# Side-chain changes in a minibinder against PTS galactitol transporter subunit IIB

The target is subunit IIB of the galactitol transporter of the bacterial phosphotransferase system (PTS).

Target sequence: MAKKRVLVACGTSIATATHAANSVQDLAKDAGIEIETAQCKAAEIHGKIQTYSPHVIIAMTPVPDDLGVPTFNGVAFLSGIGLDQLKADILEELKKE

Starting design, a helical minibinder of 63 residues: SNKRAFLAKLVDELKENFDDKIDDVLDKVDKKDLDEFIFIAMEKLSEETFDKLLDKVKEKFGN

Predicted structure:
């Protein structure tokens, strides 16, 4: 299975984006999937998509709807509410060819 | 949209008077709108106030 690339879009708090990135790394590790992660500011997201070619985007701040990459709202990593479902949805996407 | 403007107004109330407004504000936020509300709050509130908001959200909507 090819290594998947996860892009975390951050807003004002780099710490929340780093927490989300670590949570996705742990989720992937528990499932036996090797991934890499990167972060960018929401303003840089179009350029970062072009250079990084992510398979999945985790939004820790509002991002455009039509990025052409599967995008997940990462708020549950902070709130804990709906976290199991968020993890399941992300993992399902990471398992795709 | 009218929904985002409404949620932003609720966040502004917390910014001005968190302790006095938090319970009333959370009663006005539907669970389906909670993620958008938290995004708006993360952008507009200080880190300290946002952390307090997350604690209250976990109390009201969590386990």
């Amino acid at each position: 299975m090819a290594k998947k690339r996860v892009l975390v879009a951050c807003g004002t708090s780099i710490a929340t984006a780093t927490h989300a990135a670590n949570s996705v790394q742990d989720l992937a590790k528990d499932a036996g999937i090797e991934i890499e992660t990167a972060q960018c500011k929401a303003a840089e997201i179009h350029g970062k998509i072009q250079t990084y070619s992510p398979h999945v985007i985790i939004a820790m701040t509002p991002v455009p709807d039509d990025l052409g990459v599967p995008t997940f709202n990462g708020v549950a990593f902070l709130s804990g509410i709906g976290l199991d479902q968020l993890k399941a949805d992300i993992l399902e996407e990471l398992k795709k060819e | 949209s009218n929904k985002r403007a409404f949620l932003a107004k609720l966040v502004d109330e917390l910014k001005e008077n968190f302790d006095d407004k938090i319970d009333d504000v959370l009663d006005k936020v539907d669970k389906k709108d909670l993620d958008e509300f938290i995004f708006i709050a993360m952008e507009k509130l200080s880190e300290e106030t946002f952390d307090k908001l997350l604690d209250k959200v976990k109390e009201k909507f969590g386990n």

The structures and binding outcomes described here are all predicted rather than measured.

The starting design meets the target with its third and fourth helices. From helix 3, Phe39 lies across target Met60, Thr61, Pro62, Asn73 and Val75, Asp35 and Ile38 rest against target Val75, and Leu34 touches target Ile81. From helix 4, Phe50 and Leu54 cover target Leu78, Lys58 meets target Ser79, and Phe61 reaches target Ile81.

Each variant is made from, and compared with, the best design so far, called the parent sequence. Target residues are marked as such, and all others belong to the binder.

1. With Asp35Asn and Met42Asn, binding to the target rises greatly, per the model. Asn35 keeps the contact with target Val75 and adds hydrogen bonds to target Ser79 and the backbone of target Ile81. Where Met42 only grazes the surface, Asn42 sits against target Gly11 and bonds to the backbone of target Thr12, Ser13 and Met60. The binder shifts, bringing the backbones of Glu43 and Leu45 into hydrogen bonds with target Thr61 and Thr12, respectively, while Phe50 and Phe61 leave their original partners. An amide both donates and accepts hydrogen bonds, which plausibly suits this exposed backbone, though neither change can be credited alone. Both enter the parent sequence.

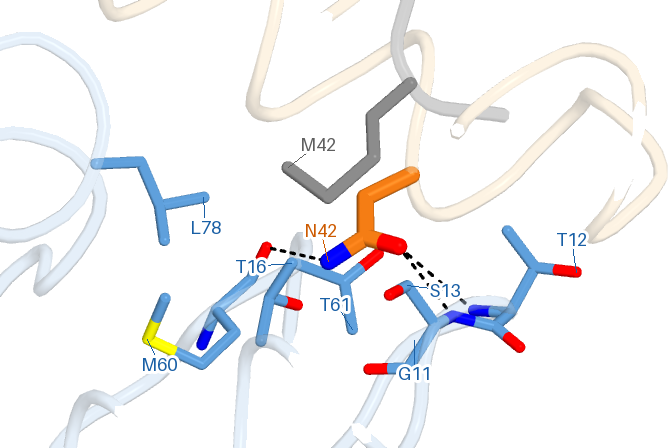
Met42Asn, with the old side chain in gray, the new one in orange, and target residues including Gly11, Thr12, Ser13 and Met60 in blue. Here and below, any dashes link polar atoms that lie close in one sampled model; some don't hold up in repeat predictions, and the text doesn't count them.

2. From what the model says, Asn35Asp with Asn42Ile likely diminishes binding greatly. Asp35 bonds to target Asn73 instead of target Ser79 and Ile81. Ile42, whose side chain cannot form hydrogen bonds, settles on target Leu78, and the binder moves so that Glu43 takes over at target Gly11 and Thr12. This arrangement appears to be a poor substitute for the asparagine network, and the parent sequence stands.

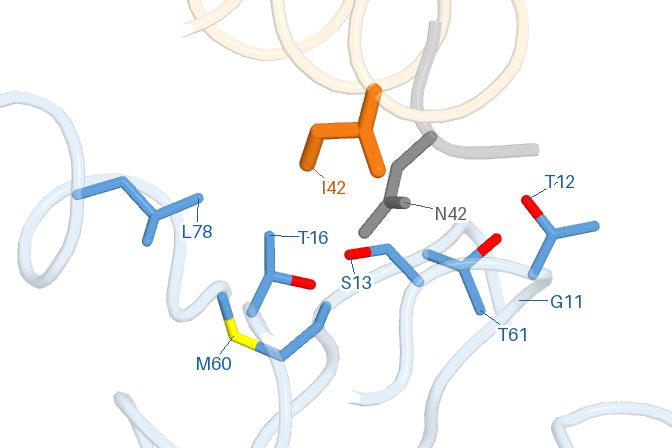
Asn42Ile beside target Gly11, Thr12, Ser13, Met60 and Leu78.

3. What Asn35Tyr, Asn42Tyr and Phe50Leu do to predicted binding is weaken it severely. The model finds no reliable placement for this variant, so its contacts cannot be described. One reasonable inference is that tyrosine rings are too large to reproduce the close hydrogen bonds that the asparagines make to the target's backbone.

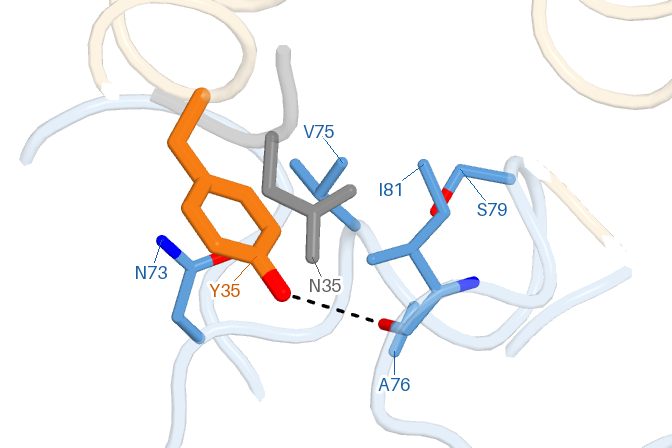
Asn35Tyr with target Asn73, Val75, Ser79 and Ile81.

4. With Asn42Glu and Glu47Asp, binding drops steeply, per the model. Glu42 bonds to target Thr61 and the backbone of target Gly11 and Ser13, but lacks the bond from Asn42 to the backbone of target Met60. Asp47 bonds to target Thr12 and Ser13, while Phe50 leaves that loop for target Thr16 and Leu78. Hydrogen bonds remain plentiful, so their kind may be what matters: a carboxylate cannot donate as an amide does, and it is costlier to remove from water.

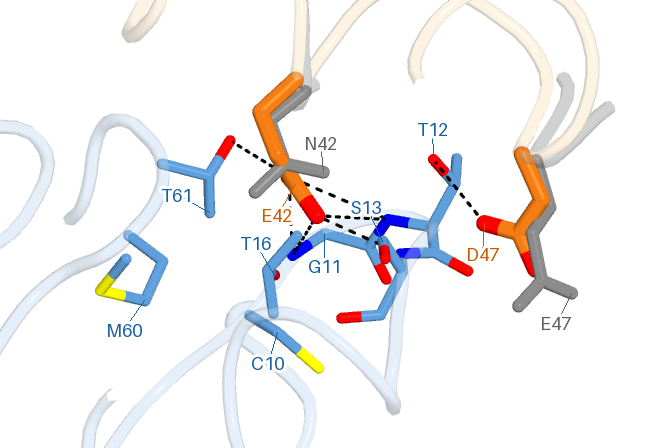
Asn42Glu and Glu47Asp near target Gly11, Thr12, Ser13, Met60 and Thr61.

5. According to the model, Lys31Phe with Phe39Trp likely has little effect on binding. Phe31 touches target Ile81 just as Lys31 does. Trp39 covers the same patch as Phe39 and adds hydrogen bonds to the backbone of target Ala59 and Thr61. The site seems to have room for a larger aromatic ring, but the added bonds bring no evident benefit, and neither change is kept.

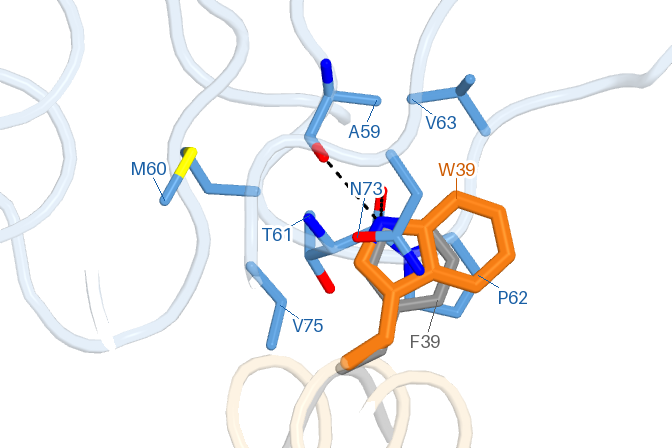
Phe39Trp among target Ala59, Met60, Thr61, Pro62, Asn73 and Val75.

6. The computed effect of Ile38Thr, Glu47Thr and Asn63Asp is to weaken binding greatly. Thr38 still meets target Val75, Thr47 adds hydrogen bonds to target Thr12, and Asp63 gives up only a faint contact with target Ser79. These contacts do not explain so large a loss. Setting a smaller, polar side chain against the valine may be costly, but that change is not isolated.

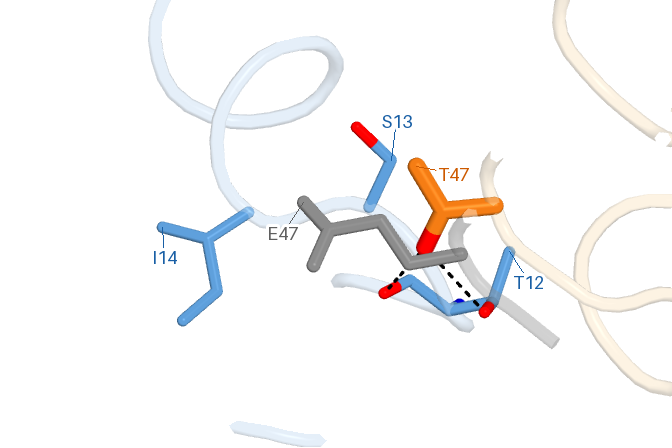
Glu47Thr next to target Thr12, Ser13 and Ile14.

7. With Phe39Ala, Glu43Asp and Asn63Gln, modelled binding drops. Of the broad patch under Phe39, Ala39 reaches only target Thr61. Asp43 retains the backbone hydrogen bond to that threonine but no longer lies against target Pro62, and Gln63 makes no lasting contact. Lost coverage around the proline is the likeliest cause.

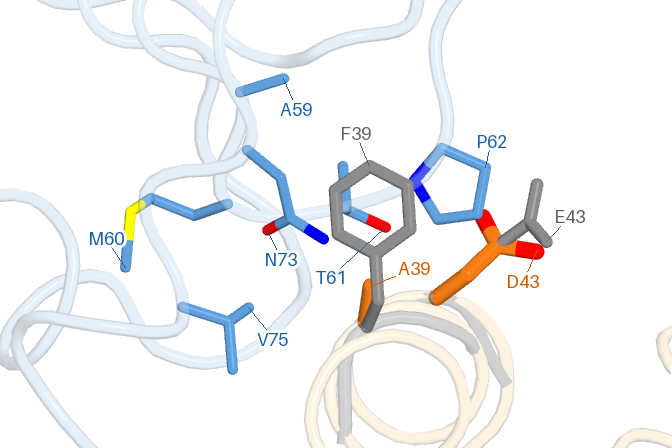
Phe39Ala and Glu43Asp with target Met60, Thr61, Pro62, Asn73 and Val75.

8. From what the model says, Glu43Ala with Asp51Phe likely diminishes binding. Ala43 preserves the backbone bond to target Thr61 but loses target Pro62. Phe51 lies on target Ser13 and Thr16, where Asp51 hardly reaches the surface, and Asn42 loses its bond to the backbone of target Ser13. Either the shortened side chain or a disturbance from the new ring could account for the decline.

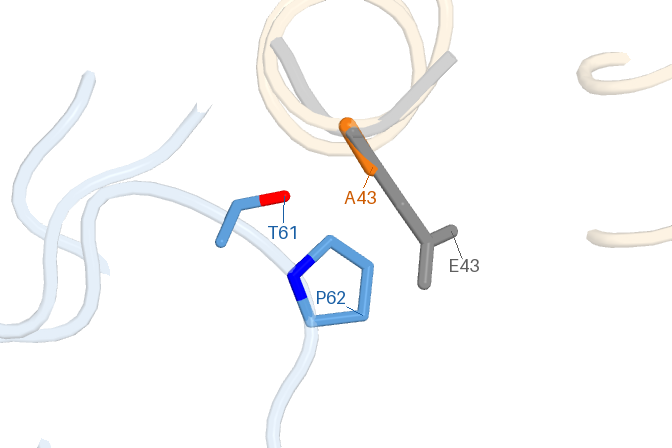
Glu43Ala beside target Thr61 and Pro62.

9. What Phe39Asn and Asp51Phe are expected to do to binding is weaken it sharply. No dependable bound structure emerges. Asparagine offers little of the nonpolar surface that Phe39 spreads over target Met60, Pro62 and Val75, which probably matters, although Phe51 may share the responsibility.

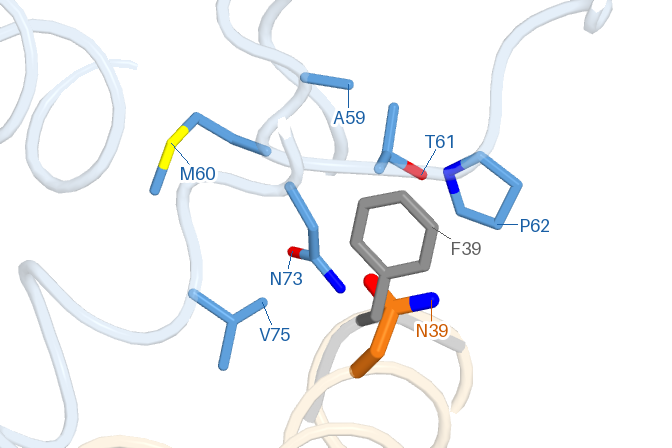
Phe39Asn with target Ala59, Met60, Thr61, Pro62, Asn73 and Val75.

10. With Leu34His, Glu47Asp and Leu54Tyr, binding falls a long way, per the model. In the parent sequence, Leu34 rests on target Ile81, Glu47 engages target Thr12, and Leu54 skims target Thr16. The variant cannot be placed with confidence, so the cause remains open. Asp47 also occurs in variant 4, but in neither case does it act alone.

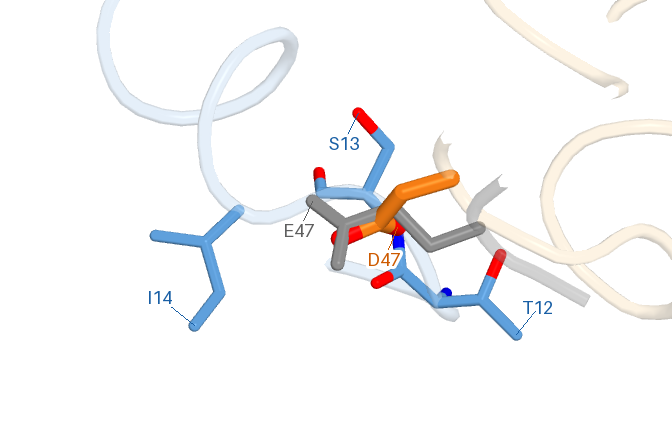
Glu47Asp near target Thr12, Ser13 and Ile14.

11. The model suggests that Arg4Leu with Leu34Val leaves binding about the same. Position 4, on helix 1, has no stable contact with the target in either form, and Val34 takes the place of leucine against target Ile81. New contacts elsewhere, with target Ser13 and Leu78, bring no clear advantage. Position 34 seems to tolerate a smaller nonpolar side chain, but the parent sequence is retained.

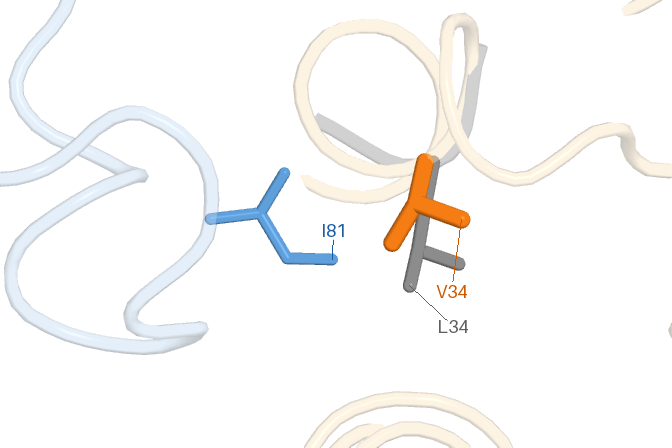
Leu34Val beside target Ile81.

12. The predicted effect of Arg4Tyr, Ile38Gln and Phe39Asp is to weaken binding severely. The model does not settle on a bound arrangement. Since Arg4 lies outside the interface of the parent sequence, suspicion falls on the other changes, which replace the hydrophobic cover of target Val75 with an amide and a charge.

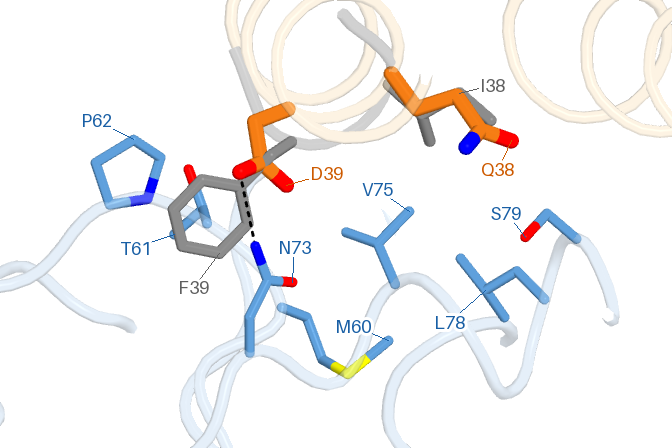
Phe39Asp and Ile38Gln with target Met60, Thr61, Pro62, Asn73 and Val75.

13. With Lys31Met, Asn42Leu and Phe50His, computed binding drops sharply. Met31 maintains the contact with target Ile81, and His50 keeps target Ser13 but not target Thr12. Leu42 resembles asparagine in size yet lacks its polar groups, and it only brushes the target. The backbone hydrogen bonds from Glu43 to target Thr61, and from Leu45 and Glu47 to target Thr12, also disappear. This suggests that Asn42 helps hold a whole stretch of the binder in register.

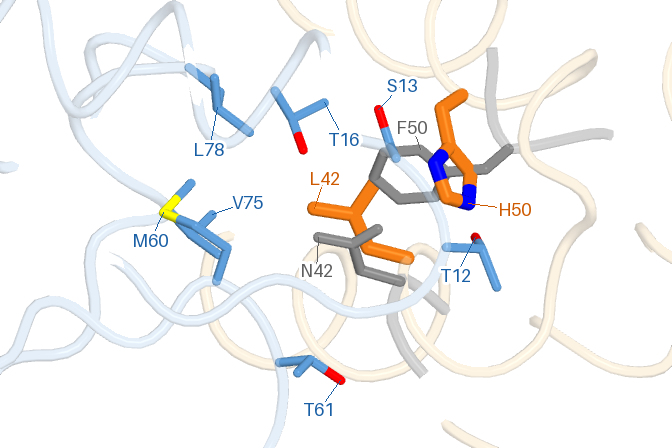
Asn42Leu and Phe50His near target Thr12, Ser13, Met60, Thr61 and Leu78.

14. From what the model says, Asn35Ala, Phe39Met and Phe50Leu together likely diminish binding greatly. Ala35 cannot make the side-chain bonds to target Ser79 and Ile81. Met39 covers most of the phenylalanine's patch but misses target Val75, and Leu50 withdraws from target Thr12 and Ser13. Even the unchanged Asn42 loses its contact with target Gly11 and its backbone pairing with target Thr12, so the damage appears to be spread across the interface.

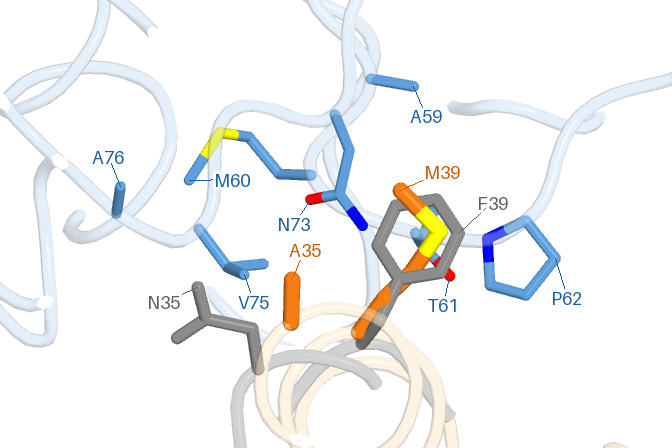
Phe39Met and Asn35Ala among target Met60, Thr61, Pro62, Asn73 and Val75.

15. What Ile38Arg, Phe39Arg and Phe50Tyr do to modelled binding is weaken it greatly. No trustworthy placement is found. Adjacent arginines would bring long, charged side chains onto the surface around target Val75, where the residues contacted by Ile38 and Phe39 offer no countercharge. Any effect of the added hydroxyl at position 50 cannot be separated from this.

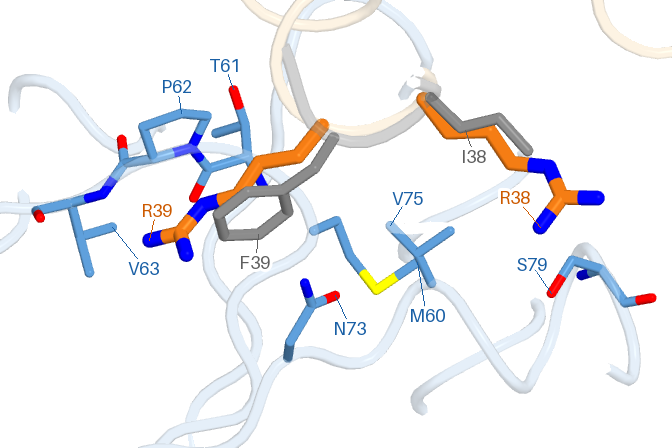
Phe39Arg and Ile38Arg, with the variant laid onto the pose of the parent sequence, near target Met60, Pro62, Asn73 and Val75.

16. With Leu34Ala, Phe50Gln and Lys58Arg, binding rises, per the model. Gln50 forms a hydrogen bond to target Thr12, where Phe50 simply leans on the loop. Arg58 reaches target Ser79, which Lys58 does not do in the parent sequence, and Leu54 comes to rest on target Leu78. Ala34 nearly loses target Ile81. Asn42 gives up its side-chain bonds to target Thr12 and Ser13, but still holds target Met60 and bonds to target Thr12 through its own backbone. The gains along helix 4 plausibly outweigh these losses, and all three changes enter the parent sequence.

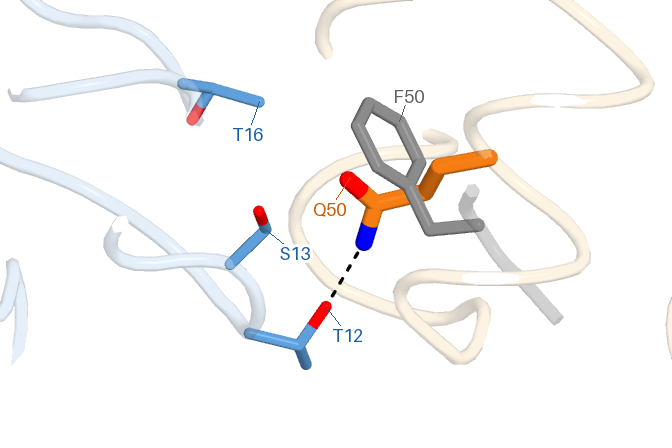
Phe50Gln beside target Thr12, Ser13 and Thr16.

17. According to the model, Phe39Asn, Gln50Phe and Asp51Phe likely diminish binding by a wide margin. Asn39 bonds to the backbone of target Met60 but abandons target Ala59 and Val75. Phe50 trades the bond to target Thr12 for contact with target Leu78, and Phe51 newly covers target Ser13 and Thr16. Aromatic contacts on helix 4 apparently do not compensate for what is removed at positions 39 and 50.

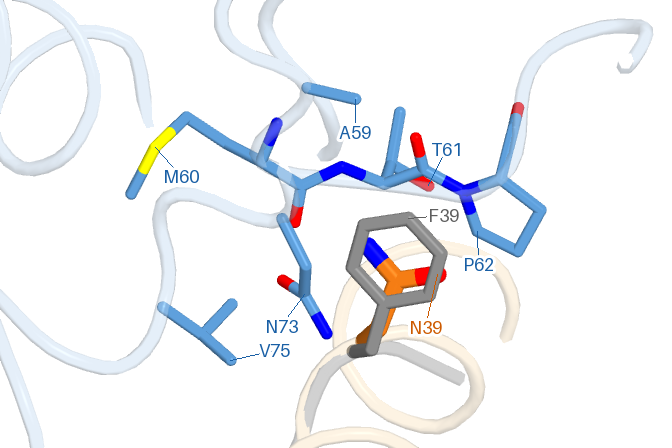
Phe39Asn amid target Ala59, Met60, Thr61, Pro62, Asn73 and Val75.

18. The expected effect of Asn35Asp, Asn42Ile and Gln50Phe is to weaken binding severely. The position of the binder on the target becomes uncertain. These changes remove the amides that, in the parent sequence, bond to target Ser79, Ile81, Met60 and Thr12. As in variant 2, loss of polar anchoring is the natural reading.

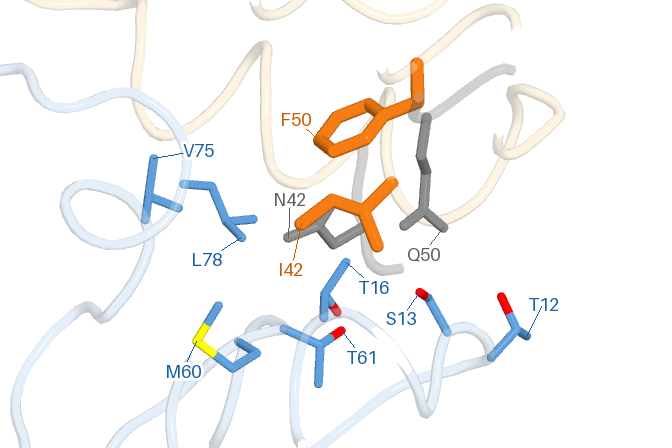
Asn42Ile and Gln50Phe with target Thr12, Ser13, Met60 and Leu78.

19. With Phe39Glu and Glu43Gln, binding drops steeply, per the model. Gln43 reproduces the contacts of Glu43 with target Thr61 and Pro62. Glu39 stays against target Thr61, Pro62 and Asn73 but loses target Ala59, Met60 and Val75, all nonpolar residues. The contacts therefore point to the exchange of a ring for a charge as the more probable cause, and the parent sequence stands.

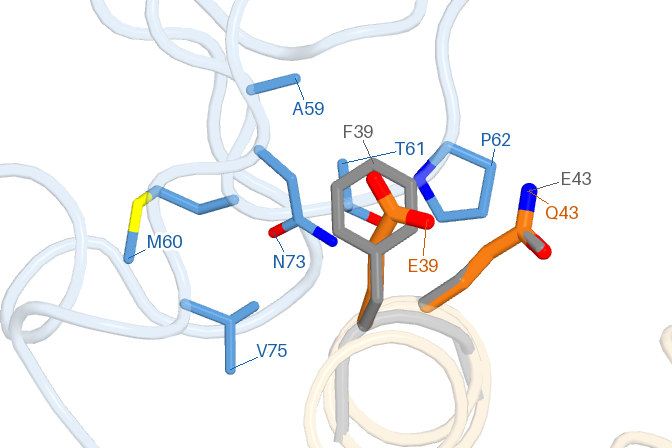
Phe39Glu and Glu43Gln near target Ala59, Met60, Thr61, Pro62 and Val75.

The best design overall is variant 16, which carries Leu34Ala, Asp35Asn, Met42Asn, Phe50Gln and Lys58Arg. It is predicted to bind far better than the starting design, and its interface is modelled with confidence.

Final sequence: SNKRAFLAKLVDELKENFDDKIDDVLDKVDKKDANEFIFIANEKLSEETQDKLLDKVREKFGN

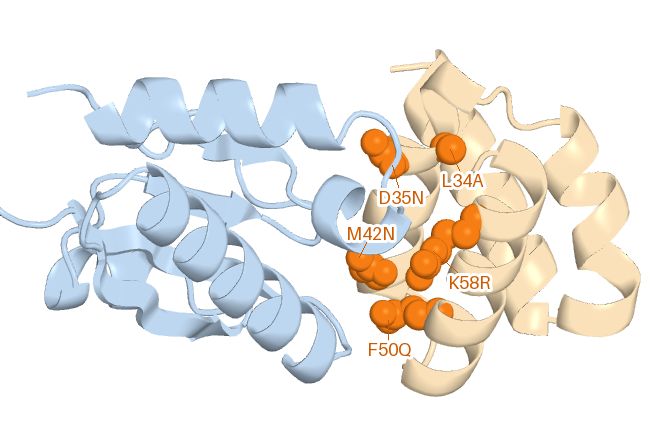
The whole final complex, with the target in pale blue, the binder in pale orange, and side chains that differ from the starting design as orange spheres.

The predictions favor a binder whose helix 3 presents a hydrophobic center flanked by small, neutral amides. Because every variant combines changes, the role of each position is an inference. At the center, position 39 is best served by an aromatic ring, phenylalanine or tryptophan, spanning target Ala59 to Pro62, Asn73 and Val75, with the nonpolar Ile38 beside it on the valine. On one flank, Asn35 bonds to target Ser79 and the backbone of target Ile81. On the other, Asn42 engages target Thr12 and the backbone of target Met60.

Around this core, the predictions favor a side chain at position 43 long enough to reach target Pro62, and a binder backbone placed to bond with target Thr61 and Thr12. On helix 4, the preferred combination sets Gln50 at target Thr12, Leu54 on target Leu78 and Arg58 on target Ser79, with Phe61 against target Ile81. Position 34 accepts smaller nonpolar residues, and positions 4 and 31 show some tolerance.

The choices to avoid, on these predictions, are charged or polar side chains at 38 and 39, loss of the ring at 39, and acidic, aliphatic or aromatic replacements for Asn35 and Asn42. Variants that shorten Glu47 or put phenylalanine at 51 also fare poorly, though for less certain reasons. Added contacts at the rim are not predicted to make up for losing the aromatic center or the amides on either side of it.